# Nanobody edits against an AprI/Inh family metalloprotease inhibitor

The target was an AprI/Inh family metalloprotease inhibitor from the Pseudomonas chlororaphis group.

Target sequence: MTPHTLSCKTATWLLATLTIFYGALTMASSLRLADPSELVGHWQLQQAADPANGCTLDLLQNAALGDGAECLSKWIGEAAVGWFPEPDGIAITGREGSKVIFFSRQKDGLYEARLKSDGLIVLQRAAN

Starting nanobody, numbered sequentially along the chain: EVQLVESGGGLVQAGGSLRLSCVASGIFDEGGITAWYRQPPGNERDWVATINPDGTYGADSVKGRFTVSRDNAKNTLYLQMNSLEPEDTATYYCWDGFGRIWGQGTLVTVSS

Nothing was measured in a laboratory; all structures and outcomes came from computer prediction.

## CDR2 and the contacts around target Pro51

The first candidate, Asn52Phe in the binder's CDR2, ranked better than the start and became the working design. Asn52 had hydrogen-bonded to target Glu112, whereas the phenylalanine lay against target Leu120. The salt bridge from binder Asp29 to target Lys107 was also lost, so a nonpolar contact here apparently outweighed some polar ones.

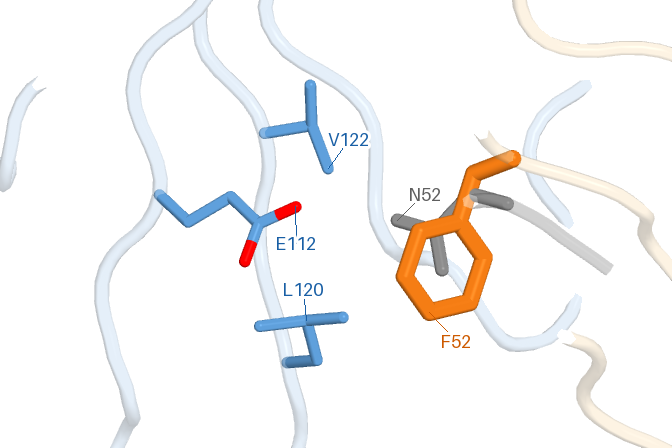
Asn52Phe is shown near target Glu112, Leu120 and Val122, with the old side chain gray, the new one orange and target residues blue. In every panel, a dashed line is a polar contact in that particular model; only those that persist from model to model count as bonds in the text.

Ile33Ala/Tyr57Phe ranked worse and was dropped. In CDR1, Ile33 had rested on target Pro51 and Val122, and alanine kept no lasting contact. In CDR2, Phe57 retained the tyrosine's contact with target Ala48 and added Leu120. The missing isoleucine bulk was the likelier cause, although the edits were not separated.

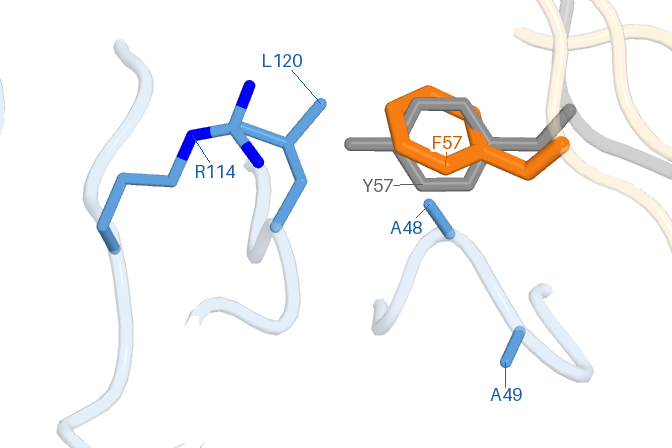
Tyr57Phe is shown with target Ala48, Ala49, Arg114 and Leu120.

With Thr50Ile/Gly97Gln, predicted binding was far weaker, and the working design stood. Binder Thr50 in CDR2 had hydrogen-bonded to the backbone of target Ala48, which an isoleucine side chain cannot do. Gly97 in CDR3 had only grazed target Gln44 and Gln46. The candidate could not be placed reliably on the target, and either edit could have been responsible.

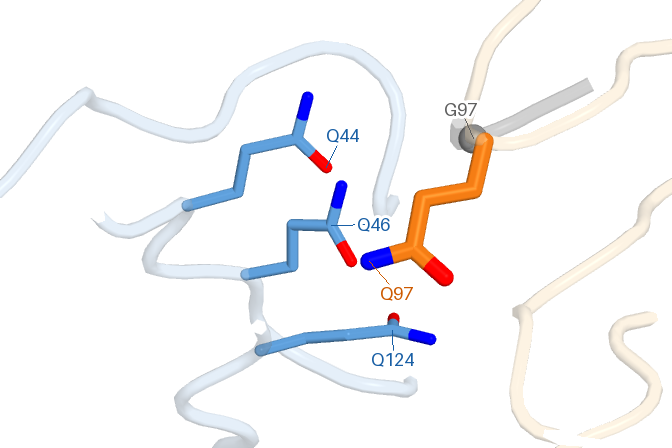
Gly97Gln, laid onto the earlier design's pose, is shown with target Gln44, Gln46 and Gln124.

Ala35Leu in CDR1 ranked far lower and was discarded. The alanine's methyl group had sat against target Pro51, and with leucine the prediction gave no dependable binding position. There was probably too little room beside the proline for a larger side chain.

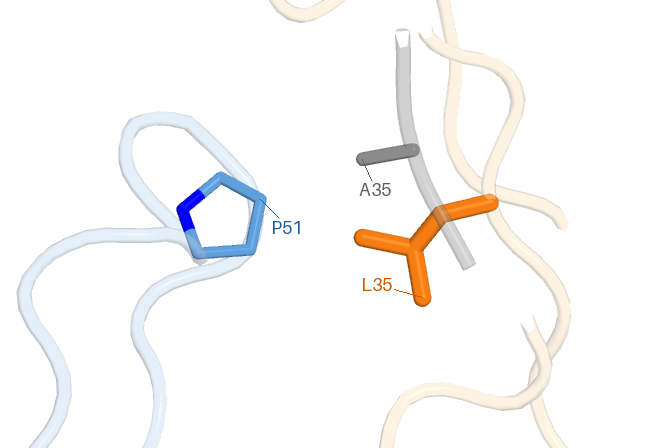
Ala35Leu is shown with target Pro51.

## CDR1 and CDR3 beside target Gln124 and Gln44

Gly32Tyr in CDR1 came out ahead in the prediction and was carried forward. Glycine had hardly reached target Gln124, while tyrosine lay against Gln124 and Ala127 and hydrogen-bonded to the backbone of Arg125. The backbone of binder Gly31 also gained a hydrogen bond to target Gln124. The added contacts may have helped, as may the removal of a flexible glycine from the loop.

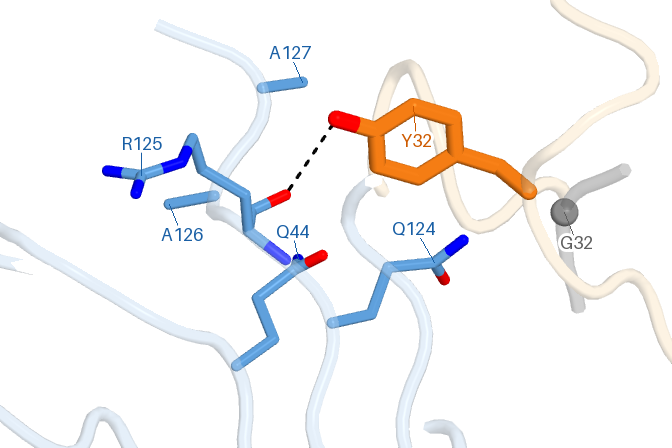
Gly32Tyr is shown with target Gln44, Gln124, Arg125, Ala126 and Ala127.

Gly97Ser ranked lower than the working design and was not kept. Glycine had brushed target Gln44, and serine made only marginal contact with Gln44 and Gln46. Binder Tyr32 meanwhile lost its hydrogen bond to the target's Arg125 backbone. Even a small side chain may have disturbed this part of CDR3 while offering little in return.

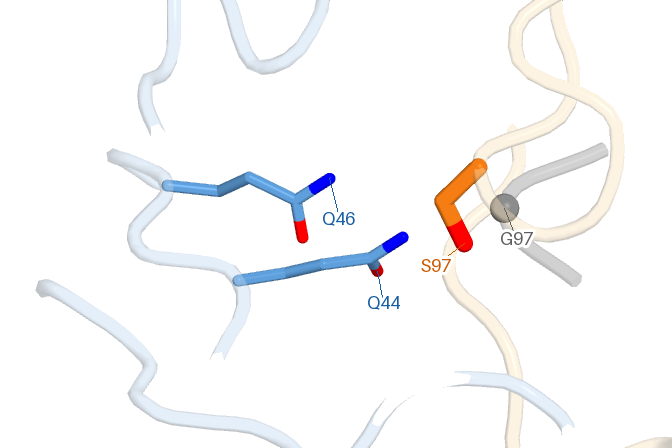
Gly97Ser is shown with target Gln44 and Gln46.

Tyr32Leu/Ile33Ala/Trp95Phe came out far behind in the prediction and was set aside. Leu32 still touched target Gln124 but lacked the tyrosine's contacts with Ala127 and the Arg125 backbone. Ala33 scarcely reached target Gln46 and Pro51, against which isoleucine had packed. In CDR3, Phe95 preserved the tryptophan's contacts with target Pro51 and Ala52. The losses centred on CDR1, but no single edit could be blamed.

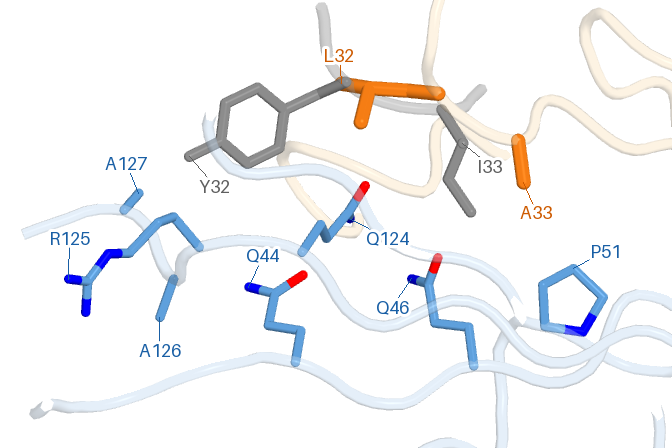
Tyr32Leu and Ile33Ala are shown with target Gln44, Gln46, Pro51, Gln124, Arg125, Ala126 and Ala127.

Arg100Lys in CDR3 left the ranking essentially unchanged, so arginine stayed. Lysine sat more closely against target Gln44 than arginine had. Both side chains are long and positively charged, and the closer contact brought no evident benefit.

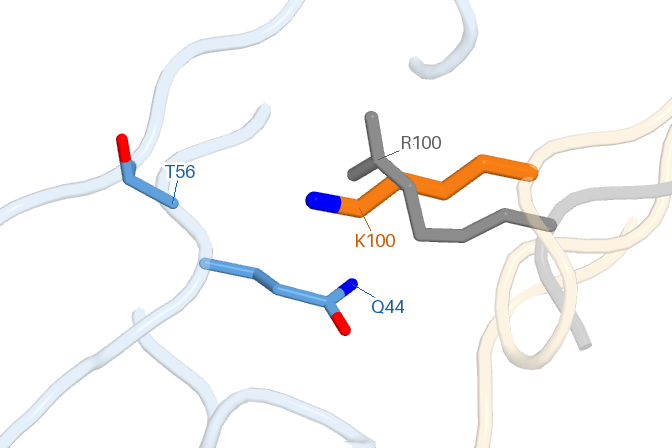
Arg100Lys is shown with target Gln44 and Thr56.

## The target strands bearing Lys107, Glu112 and Gln124

Predicted binding was stronger with Gly31Asp/Pro53Gly, and both edits entered the working design. Asp31 in CDR1 kept the backbone hydrogen bond to target Gln124, lay against Lys107 and Leu110, and formed a salt bridge with Lys107. In CDR2, Gly53 gave up the proline's contact with target Leu110, which binder Phe52 now reached, while binder Tyr32 lost its bond to the Arg125 backbone. The new charge pair was a plausible source of the gain, but a more flexible CDR2 could also have contributed.

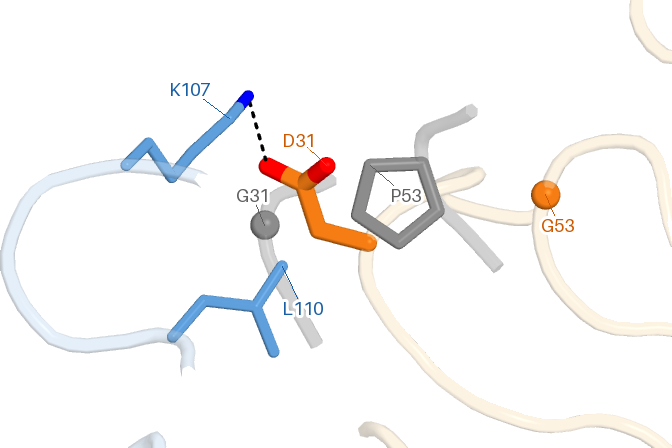
Gly31Asp and Pro53Gly are shown with target Lys107 and Leu110.

On this background, Arg100Lys again ranked about level and was not adopted. Arginine had skimmed target Gln44, Gln46 and Ala52, and lysine skimmed only Gln44. The position seemed peripheral enough to accept either residue.

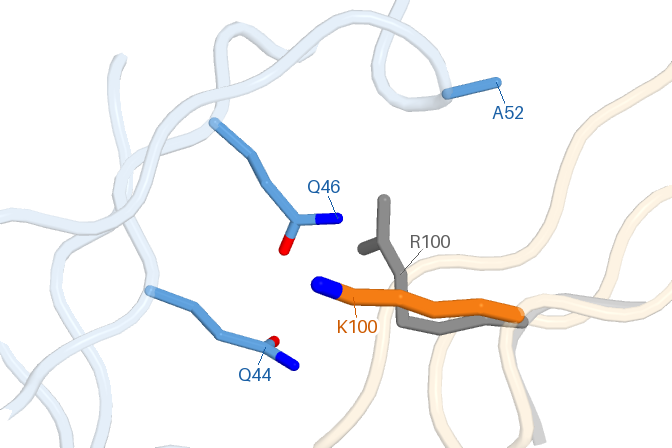
Arg100Lys is shown with target Gln44, Gln46 and Ala52.

Asp31Asn/Phe52Lys/Trp95Leu ranked worse, leaving the working design in place. Neutral Asn31 lost the salt bridge to target Lys107 and the backbone bond to Gln124, although binder Asp29 paired with Lys107 instead. Lys52 kept the phenylalanine's contacts with target Leu120 and Val122, lost Leu110, and formed a salt bridge with Glu112. Leu95 still met target Pro51 and Ala52, as tryptophan had. The new salt bridges apparently did not make up for the combined losses.

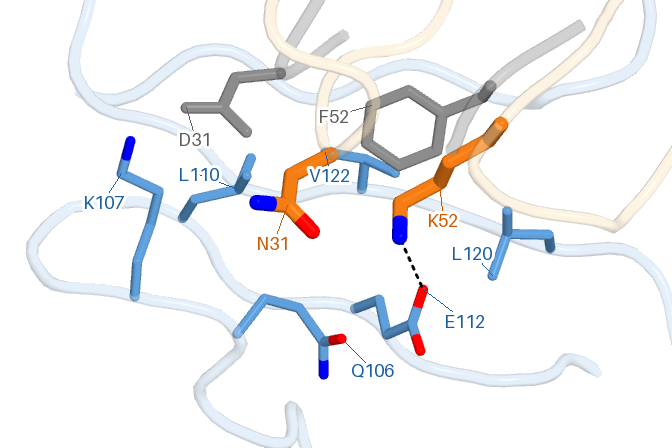
Phe52Lys and Asp31Asn are shown with target Gln106, Lys107, Leu110, Glu112, Leu120 and Val122.

Tyr32Leu alone made no appreciable difference to the ranking, and tyrosine was retained. Tyrosine had lain against target Gln124 and Ala127, whereas leucine held no consistent contact, so the contacts did not explain the tie. The result suggested that the ring was dispensable here, and that the earlier triple edit containing Tyr32Leu had suffered more from its other changes.

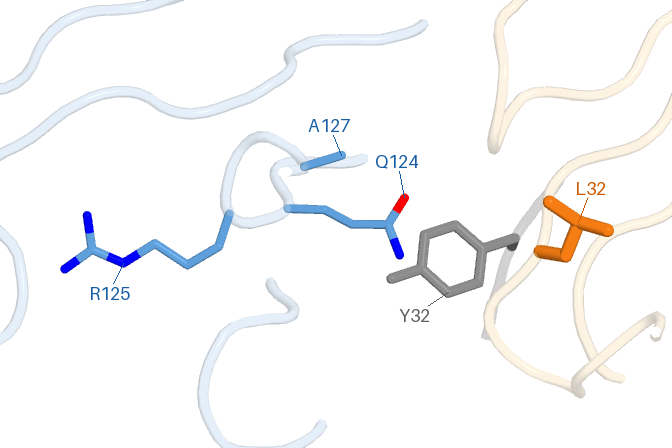
Tyr32Leu is shown with target Gln124, Arg125 and Ala127.

Asp31Arg/Phe52Met/Tyr57Asp ranked far worse and was dropped. Arg31, now carrying the same charge as target Lys107, lost the aspartate's contacts and lay against target Asp108, while binder Glu30 took over the salt bridge. Met52 kept target Leu120 and Val122 but exchanged Leu110 for Ala48. Asp57 only grazed target Ala48 and Ala49, where tyrosine had covered Ala48 and Leu120. Both the charge reversal and the carboxylate facing a nonpolar patch were plausible causes.

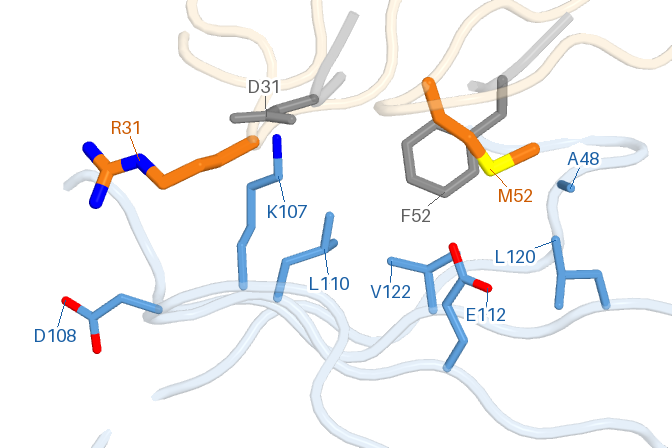
Phe52Met and Asp31Arg are shown with target Ala48, Lys107, Asp108, Leu110, Glu112, Leu120 and Val122.

Phe52Val/Gly55Lys/Tyr57Phe, all in CDR2, ranked higher and became the working design. The smaller Val52 kept target Leu110 and Val122 but no longer reached Leu120, while Phe57 covered Ala48 and Leu120 as tyrosine had. Lys55 formed a salt bridge with target Glu112 from a position that had made no stable contact. Elsewhere, binder Tyr32 regained its bond to the Arg125 backbone, the Ile33 backbone bonded to target Gln124, and Trp95 reached target Gln46. Engaging Glu112 while keeping position 52 nonpolar may have been the advantage, though no edit was isolated.

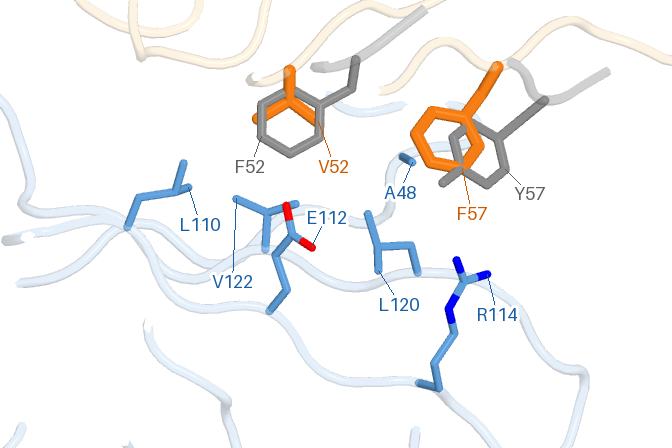
Phe52Val and Tyr57Phe are shown with target Ala48, Leu110, Glu112, Arg114, Leu120 and Val122.

## CDR1 between target Pro51 and Arg125

Ile33Ser made predicted binding far weaker, and isoleucine stayed. Ile33 had packed against target Gln46 and Pro51, with its backbone bonded to Gln124. Serine still touched Pro51 and hydrogen-bonded to Gln46, but the Gln124 bond disappeared, as did the contact between binder Trp95 and Gln46. In line with both candidates containing Ile33Ala, this suggested a need for nonpolar bulk that a hydrogen bond could not replace.

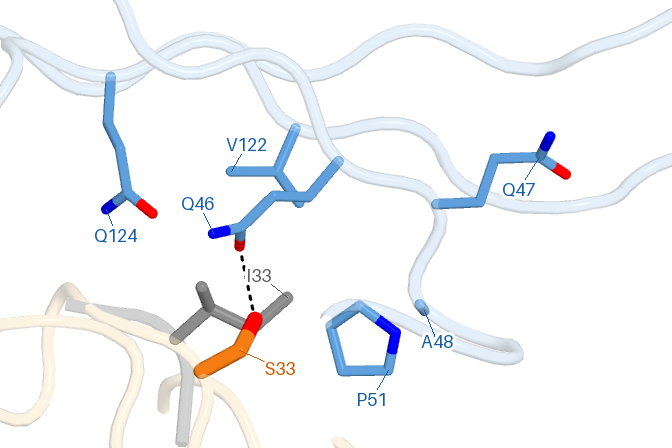
Ile33Ser is shown with target Gln46, Gln47, Ala48, Pro51, Val122 and Gln124.

Tyr32Asp/Phe98Leu came out behind in the prediction and was not kept. Asp32 made only slight contact with target Gln124, losing the tyrosine's packing on Gln124 and Arg125 and its bond to the Arg125 backbone. Leu98 in CDR3 touched target Ala127, as phenylalanine had. The backbone bonds from binder Ile33 to target Gln124 and from binder Gly97 to target Gln44 also vanished. Since leucine had been tolerated at position 32, the charge may have been unfavorable there, though Phe98Leu could have contributed.

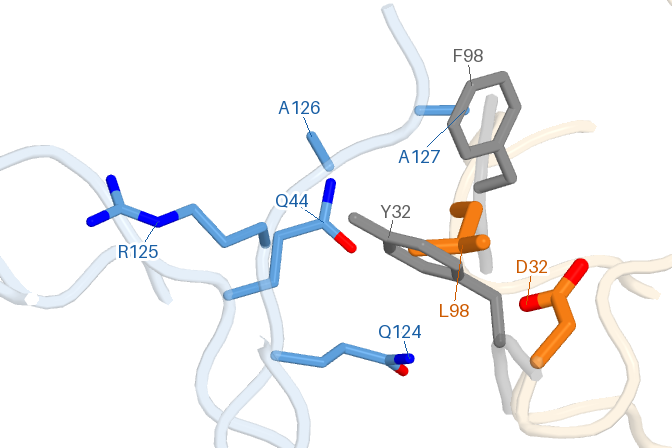
Tyr32Asp and Phe98Leu are shown with target Gln44, Gln124, Arg125, Ala126 and Ala127.

## The interface as a whole

The best design carried Gly31Asp/Gly32Tyr/Asn52Val/Pro53Gly/Gly55Lys/Tyr57Phe. It ranked far better than the start, and its interface was predicted with confidence.

Final sequence: EVQLVESGGGLVQAGGSLRLSCVASGIFDEDYITAWYRQPPGNERDWVATIVGDKTFGADSVKGRFTVSRDNAKNTLYLQMNSLEPEDTATYYCWDGFGRIWGQGTLVTVSS

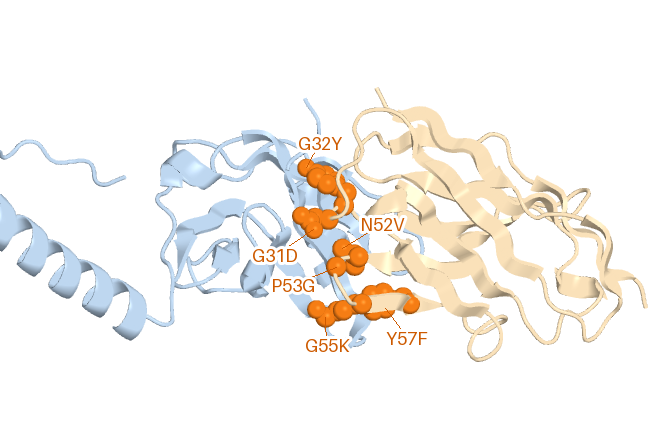
The final complex is shown with the target pale blue, the binder pale orange and the side chains that differ from the start as orange spheres.

The predictions favored a close nonpolar fit around target Pro51, with a bulky isoleucine at binder position 33 and a small alanine at 35. Binder Trp95 and the framework residues Tyr37, Trp47 and Trp102 also lined the target loop from Ala49 to Ala52. Trp95 was changed only in combinations, and those framework residues were never varied.

A second nonpolar patch, formed by target Ala48, Leu110, Leu120 and Val122, was best served by valine or phenylalanine at binder position 52 and an aromatic ring at 57. The higher-ranked designs flanked it with complementary charges, binder Asp31 against target Lys107 and binder Lys55 against target Glu112, although each arrived with other edits. They also kept binder Thr50 bonded to the target's Ala48 backbone and glycine at binder position 97. Position 32 favored tyrosine over glycine but tolerated leucine, and position 100 accepted arginine or lysine.

The clearest binder changes to avoid, according to the predictions, were a small polar residue at 33, a bulky one at 35 and even serine at 97. On the weaker evidence of combined edits, they also disfavored removing the negative charge at 31, placing lysine at 52, and introducing aspartate at 32 or 57.